An antibody Fv against a Pseudomonas toxin 44 domain protein

The target is a bacterial toxin 44 domain-containing protein from Pseudomonas: MPVPKNPPGVSVESNMREAQSKKNFFSKGGTSFLFSWFYTKVRNRGAWDYKQQGGDYEAFGNLNYGACGTAAGISAEVLLRGAGWAQVRAGTGKPEYGSWWFNAPYGDDPRDQQWIKKGIEYAKFLGY

The starting binder is an antibody Fv: VH: QVQLVQSGAEVKKPGSSVKVSCKASGYTFTSYLIHWVRQAPGQGLEWIGVIDPKNGETAYNQKFKGRATITADKSTSTAYMELSSLRSEDTAVYYCARLDIGIWDFDDLIDVWGQGTLVTVSS VL: QIQLTQSPSSLSASVGDRVTITCSASSSVDFLYWYQQKPGKAPKAWIYKASILASGVPSRFSGSGSGTDYTLTISSLQPEDFATYYCQQYYGDTVTFGGGTKVEIK

Computed backbone of the complex, before any changes:
Amino acid sequence: MPVPKNPPGVSVESNMREAQSKKNFFSKGGTSFLFSWFYTKVRNRGAWDYKQQGGDYEAFGNLNYGACGTAAGISAEVLLRGAGWAQVRAGTGKPEYGSWWFNAPYGDDPRDQQWIKKGIEYAKFLGY
Amino acid sequence: QVQLVQSGAEVKKPGSSVKVSCKASGYTFTSYLIHWVRQAPGQGLEWIGVIDPKNGETAYNQKFKGRATITADKSTSTAYMELSSLRSEDTAVYYCARLDIGIWDFDDLIDVWGQGTLVTVSS
Amino acid sequence: QIQLTQSPSSLSASVGDRVTITCSASSSVDFLYWYQQKPGKAPKAWIYKASILASGVPSRFSGSGSGTDYTLTISSLQPEDFATYYCQQYYGDTVTFGGGTKVEIK
């Protein structure tokens, strides 16, 4: 499995374990709290917004979002559409990317979508 | 201040068409989806479809494909729903709504509904 | 398309009773919403994403569930809670509503 360049001292596997721990913590009817927690990690300037540490980490950030979202029990459809939703809010979308409600790439950059899918597949391969 | 104002009640004959308007104010029209929902007398809510006013993309409940057409006019901030080949079963209140059913929105959650438009189909 | 089945379709209960309404999905959903509707009025968003109360909703209301099975609970029914409650979800690019549960006060 290809693994993009990661920031020093950061591992997607460690982040996935944290995400699974939060899934377990919020398991009793707490889906909205889990999703809110996850969003605070991955949003612009969140702790898991790795492109803030350098553009070379953007691919790792997208992989991490897909892998950790899956480890948290968030469906692939929500993760992929959610990246598009966030692009519109950040003002970085383009007309040719469409809208998060409709078809792929859901208003997101297609390259970002591919890295998110690889992260989802990686988490599923590991048994999440 | 955010409002959706719909056109007035209509009485239609079977086989005709109706076009209901929904004028938005108090927000950026192209930033939010507009949904259409109907409710027959004494019955539940039934989703008709949705439009993204920015680019005109639509999706429909399969039940209404071929009969319903949802459009938007950005210059007037108005969405429209047209239903053709009307039957008595189409008698209902028709609502437009800006539903807050996004992915990562957890604060300031607000749905906005139009007042409803009664469409009566009778011979 | 995902079907939502609400149970019961109607109920009659006394002020102070605990009331539970269920919504079952034909396959797993990520987000489930509840709406309250009073006669002659448009629906109001009541519970977002299974468990988040909309602004102004009294704390006697709660929502829970995941996957296919969801509930709305009123811990102590009040006269103003007389209404019909609908669950709603979306999947892909389409939305479905449950058939509704009418709550009547004895």
């Amino acid at each position: 499995m290809p693994v993009p360049k990661n920031p020093p001292g950061v591992s997607v596997e460690s982040n996935m374990r944290e995400a699974q721990s939060k899934k377990n913590f919020f398991s009793k009817g707490g889906t909205s709290f889990l999703f809110s927690w996850f969003y605070t990690k991955v949003r612009n300037r969140g702790a898991w917004d790795y492109k803030q540490q350098g553009g070379d980490y953007e691919a790792f950030g997208n992989l991490n979002y897909g892998a950790c979202g899956t480890a948290a029990g968030i469906s692939a459809e929500v993760l992929l559409r959610g990246a598009g939703w966030a692009q519109v809010r950040a003002g970085t979308g383009k007309p040719e990317y469409g809208s998060w409600w409709f078809n792929a790439p859901y208003g997101d950059d297609p390259r970002d979508q591919q890295w998110i899918k690889k992260g989802i597949e990686y988490a599923k391969f590991l048994g999440y | 201040q955010v409002q959706l104002v719909q056109s007035g009640a209509e009485v239609k004959k079977p086989g005709s068409s109706v076009k209901v308007s929904c004028k938005a104010s108090g927000y950026t029209f192209t930033s939010y989806l507009i949904h259409w929902v109907r409710q027959a007398p004494g019955q539940g809510l039934e989703w008709i479809g949705v439009i993204d006013p920015k680019n005109g993309e639509t999706a429909y409940n399969q039940k209404f494909k071929g009969r319903a057409t949802i459009t938007a006019d950005k210059s007037t901030s108005t969405a429209y729903m047209e239903l053709s080949s009307l039957r008595s079963e189409d008698t209902a209140v028709y609502y437009c709504a800006r539903l807050d059913i996004g992915i990562w929105d957890f604060d300031d959650l607000i749905d906005v509904w139009g007042q409803g438009t009664l469409v009566t189909v009778s011979s | 398309q995902i079907q939502l089945t609400q149970s019961p379709s109607s109920l009659s209960a006394s002020v102070g009773d605990r009331v539970t309404i269920t919504c079952s999905a034909s396959s797993s959903v990520d987000f489930l919403y509840w709406y309250q509707q009073k006669p002659g009025k448009a629906p109001k968003a009541w519970i977002y994403k299974a468990s988040i109360l909309a602004s102004g909703v009294p704390s006697r209301f709660s929502g829970s569930g995941s996957g296919t099975d969801y509930t709305l609970t009123i811990s102590s029914l009040q006269p103003e809670d007389f209404a019909t409650y609908y669950c709603q979800q979306y999947y892909g690019d389409t939305v479905t509503f449950g058939g509704g549960t009418k709550v009547e006060i004895k």

Binder residues are marked HC or LC for the heavy or light chain and numbered sequentially along each; unmarked residues belong to the target. All structures are predicted, and the outcomes are computed from them rather than measured.

The site combines a helical face with an adjoining loop. On the helices, HC Trp104 lies against Phe35, Phe38, Tyr39, Val78, Gly82 and Trp85, with HC Ile103, HC Phe106 and LC Phe31 nearby. The loop presents Trp100, Trp101 and Phe102 to the antibody, while Ser32, Ser75 and Glu77 offer hydrogen bonds to the light chain. Each step modifies the working design, the best variant so far, and is compared with it.

The first step, HC Glu57Tyr + HC Gly102Pro + LC Ser51Tyr, is predicted to leave the binder holding the target less tightly. Beforehand, HC Glu57 rests on Phe102, HC Gly102 grazes Trp85 and Trp100, and LC Ser51 hydrogen-bonds to Ser32. Each replacement adds bulk, which may crowd these sites, but the variant has no reliable modelled pose to confirm this. The starting design stays.

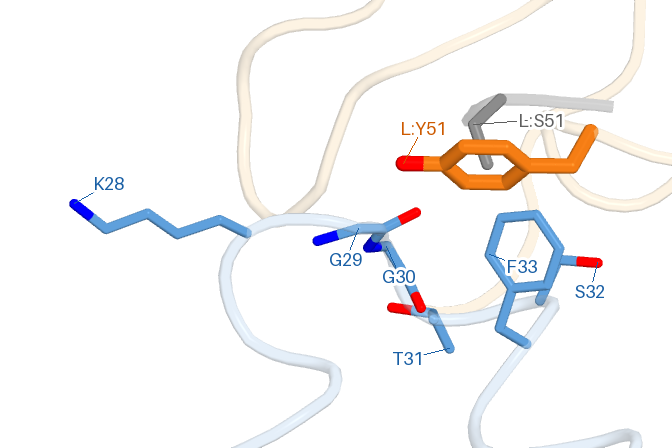
LC Ser51Tyr beside target Thr31, Ser32 and Phe33, with the old side chain gray, the new one orange and the target residues blue. These views use one predicted model apiece and draw its polar contacts as dashes; a bond that most other predictions lack is treated as absent in the text.

Engineered into the working design, HC Thr58Val + HC Ile101Trp + HC Ile103Met greatly loosens predicted binding and is set aside. HC Thr58 only brushes Phe102, whereas HC Ile101 meets Trp101 and HC Ile103 fits against Arg81, Gly82, Trp85 and Trp100. A large indole and a longer, flexible methionine may fit poorly among these rings, although the new contacts cannot be placed with confidence.

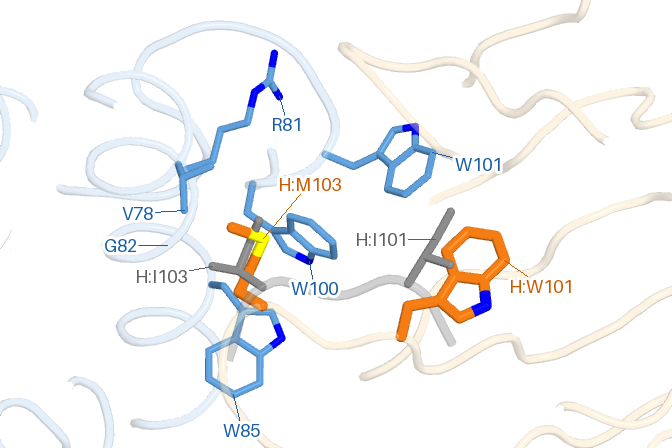
HC Ile103Met and HC Ile101Trp with target Arg81, Trp85, Trp100 and Trp101.

With HC Ile103Val + LC Asp30Glu + LC Phe31Glu introduced, computed affinity falls sharply, and the working design stands. LC Asp30 originally hydrogen-bonds to Ser75, and LC Phe31 covers Phe35 and Val78. No dependable pose emerges. Placing a carboxylate on that nonpolar patch is a plausible cost, but its effect cannot be separated from the other substitutions.

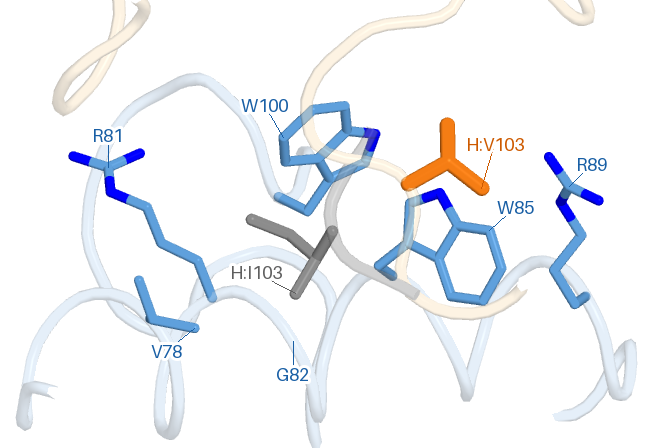
HC Ile103Val, laid onto the earlier design's pose, near target Arg81, Gly82, Trp85 and Trp100.

The LC Phe31Tyr variant is one to drop, as it is predicted to bind far worse. The only addition is a hydroxyl on the ring that touches Phe35 and Val78. The new geometry is uncertain, but this result and the preceding glutamate variant both fit a site that tolerates polar groups poorly.

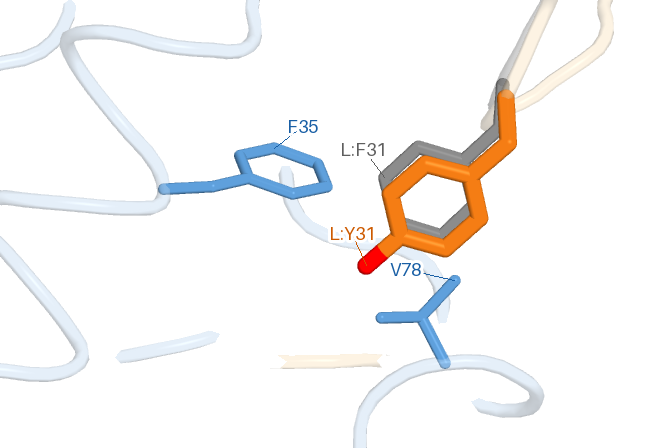
LC Phe31Tyr with target Phe35 and Val78.

HC Glu57Asp is expected to leave the binder holding the target about as tightly. The shorter acid still lies against Phe102, which suggests that the extra methylene of glutamate contributes little. The working design keeps glutamate.

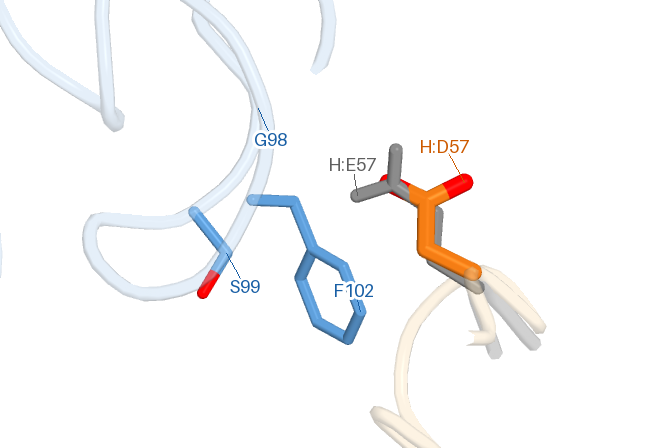
HC Glu57Asp beside target Gly98, Ser99 and Phe102.

Built into the working design, HC Leu33Tyr + HC Trp104Phe severely weakens modelled binding and is not retained. HC Leu33 normally touches Trp101, while HC Trp104 spans the helical face and hydrogen-bonds to the Gly82 backbone. Phenylalanine is smaller and lacks the indole NH donor, and tyrosine may crowd Trp101. Without a trustworthy pose, either explanation remains possible.

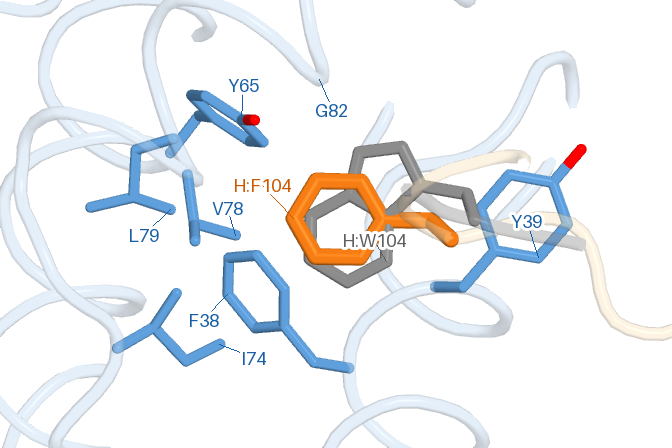
HC Trp104Phe among target Phe38, Tyr39, Tyr65, Val78 and Gly82.

With HC Glu57Val + LC Lys49Leu in place, predicted affinity drops steeply, so neither is kept. HC Glu57 contacts Phe102, and LC Lys49 scarcely reaches Ser32. These modest contacts do not explain so large a loss, and the variant yields no convincing pose.

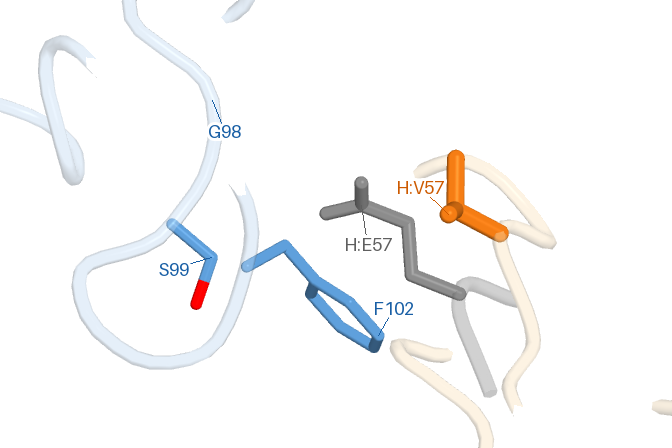
HC Glu57Val beside target Gly98, Ser99 and Phe102.

The LC Asp93Gly variant is a keeper, predicted to bind better. Its hydrogen bond to Trp101 uses the binder's backbone and survives removal of the side chain. Elsewhere, LC Tyr90 gains packing and a hydrogen bond with Arg81, while HC Asp52 loses its bond to Ser99. Glycine may let the light-chain loop settle more favorably, or may remove an unhelpful charge. This becomes the working design.

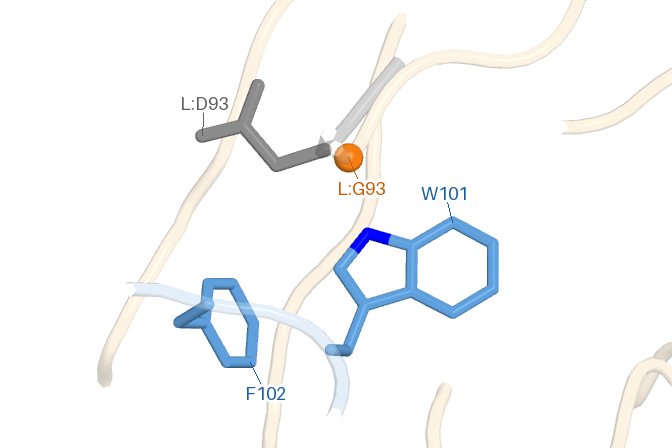
LC Asp93Gly with target Trp101 and Phe102.

HC Ile101Asp + HC Ile103Pro is predicted to leave the binder gripping more tightly, and both are carried forward. HC residue 101 exchanges packing against Trp101 for a backbone hydrogen bond to Trp85, while HC Pro103 keeps the partners of the isoleucine. HC Trp104 now hydrogen-bonds to Tyr65 instead of Gly82 and reaches Ile74, although some light-chain packing on Phe35 and Arg81 is lost. Proline may stiffen the loop that presents this tryptophan, but neither substitution is tested alone.

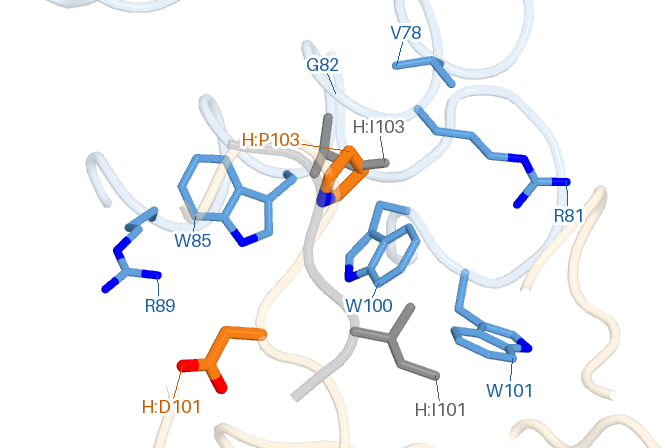
HC Ile103Pro and HC Ile101Asp with target Arg81, Gly82, Trp85, Trp100 and Trp101.

Engineered into this design, HC Asp105Asn + LC Ser51Gly + LC Tyr90Val roughly preserves computed binding and is not adopted. HC Asn105 stays against Trp85 but lacks the salt bridge that aspartate makes with Arg89. LC Gly51 loses the bond to Ser32, and LC Val90 keeps Trp101 while releasing Arg81 and Trp100. The lost polar contacts may be worth little, perhaps because water competes for them.

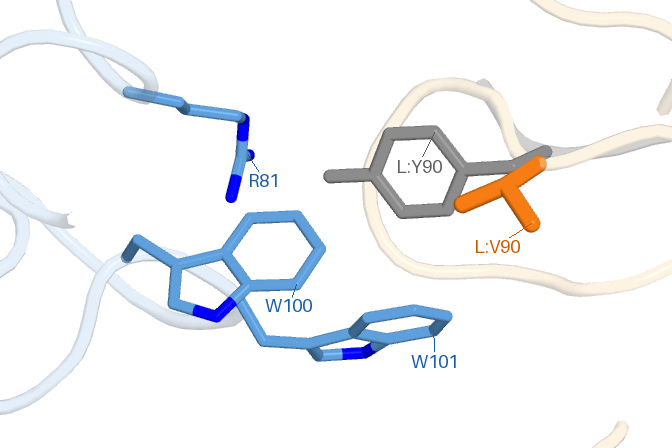
LC Tyr90Val with target Arg81, Trp100 and Trp101.

With HC Asp101Val + LC Tyr90Asn + LC Tyr91Gln introduced, predicted affinity rises, giving a new working design. LC Tyr91 by now only skims Glu77, whereas glutamine packs against it and forms a hydrogen bond, as suits an amide facing an acidic residue. HC Trp104 adds packing with Tyr65. Meanwhile, HC Val101 gives up the Trp85 bond and just grazes Trp100, and LC Asn90 retains only Trp101. The gain belongs to the combination.

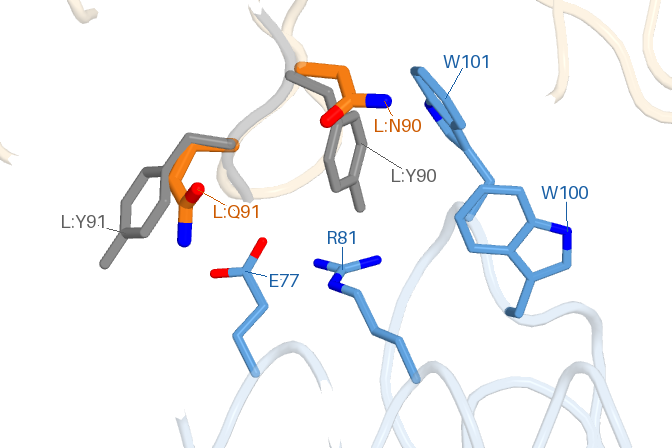
LC Tyr90Asn and LC Tyr91Gln with target Glu77, Arg81, Trp100 and Trp101.

The HC Gly102Ser + LC Gly93Leu variant is one to discard, with far weaker predicted binding. Serine adds a hydrogen bond to Trp85 and lies against both it and Trp100. Leucine keeps the backbone bond and adds packing with Trp101 and Phe102. However, HC Pro103 loses packing with Arg81, as does LC Gln91 with Glu77. One or both glycines may permit loop shapes that matter more than the added contacts.

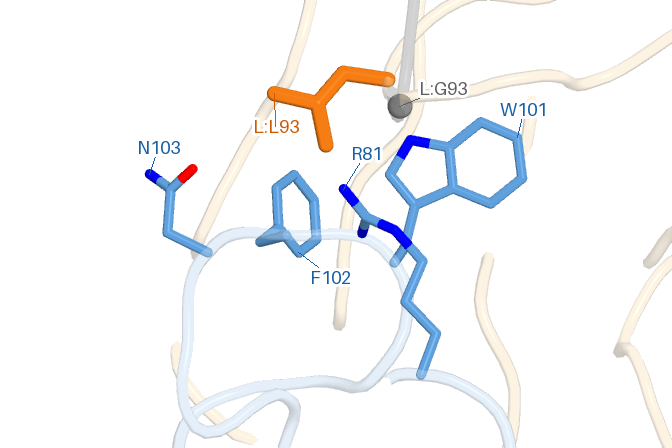
LC Gly93Leu near target Arg81, Trp101, Phe102 and Asn103.

HC Glu57Arg + HC Trp104Met + HC Asp105Met is expected to leave the binder much less tightly bound, and is rejected. HC Arg57 still meets Phe102, but the pose shifts. HC Met104 reaches only Ser36 and Tyr39, HC Met105 spreads over Tyr39, Gly82 and Trp85, and HC Pro103 leaves Arg81, Gly82 and Trp85. New contacts elsewhere, including HC Phe106 with Val78, apparently fail to compensate. Loss of the broad indole is a likely contributor, though it is not isolated.

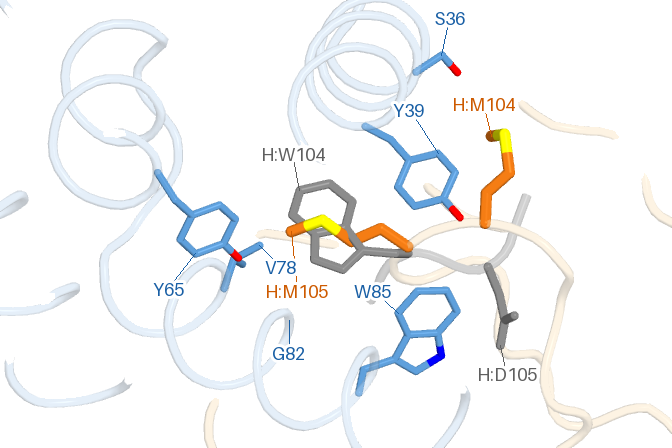
HC Trp104Met and HC Asp105Met, with the old binder laid onto the new pose, near target Ser36, Tyr39, Tyr65 and Trp85.

Introduced into the working design, HC Asp105Gly + LC Asp30Lys greatly loosens predicted binding and is left out. HC Asp105 lies against Trp85, while LC Asp30 bonds to Ser75 and touches Val78, close to the like-charged Glu77. Lysine could in principle relieve that repulsion, but no reliable pose results. Disturbing the Ser75 bond or making the heavy-chain loop more flexible may cost more.

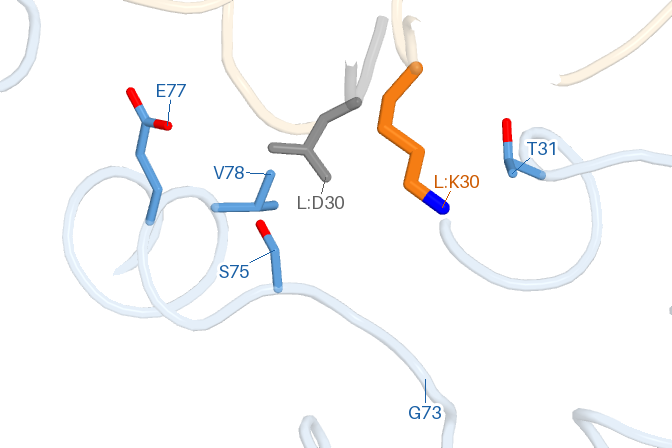
LC Asp30Lys near target Ser75, Glu77 and Val78.

The best design overall carries HC Ile101Val + HC Ile103Pro + LC Tyr90Asn + LC Tyr91Gln + LC Asp93Gly and is predicted to bind far better than the start.

Its sequence is: VH: QVQLVQSGAEVKKPGSSVKVSCKASGYTFTSYLIHWVRQAPGQGLEWIGVIDPKNGETAYNQKFKGRATITADKSTSTAYMELSSLRSEDTAVYYCARLDVGPWDFDDLIDVWGQGTLVTVSS VL: QIQLTQSPSSLSASVGDRVTITCSASSSVDFLYWYQQKPGKAPKAWIYKASILASGVPSRFSGSGSGTDYTLTISSLQPEDFATYYCQQNQGGTVTFGGGTKVEIK

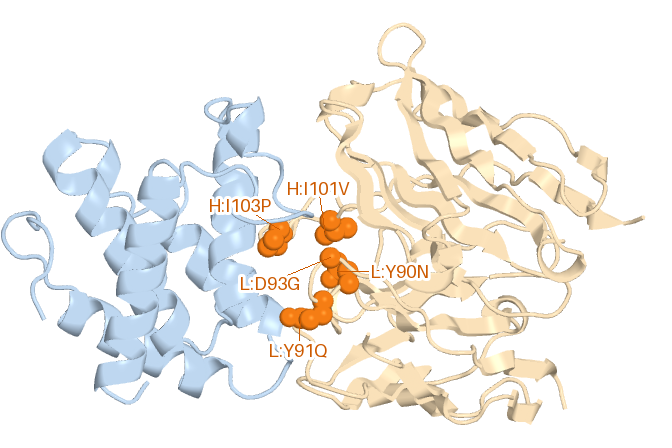
The whole final complex, with the target pale blue, the binder pale orange and side chains that differ from the start as orange spheres.

On the helical face, the predictions favor tryptophan at HC 104, preceded by proline and supported by phenylalanines at HC 106 and LC 31. At the target loop, they favor mostly compact side chains: HC Leu33, HC His35, HC Val50 and LC Val95 around Trp101, and either acid at HC 57 beside Phe102. Glycine is preferred at LC 93, where the backbone makes the bond. The favored design also pairs LC Asp30 with Ser75 and LC Gln91 with Glu77.

The clearest thing to avoid is a polar group at LC 31. On the less direct evidence of combined substitutions, the predictions also disfavor shrinking HC Trp104, adding bulk at HC 101 or HC 102, and replacing LC Asp30. Extra contacts alone do not ensure better predicted binding.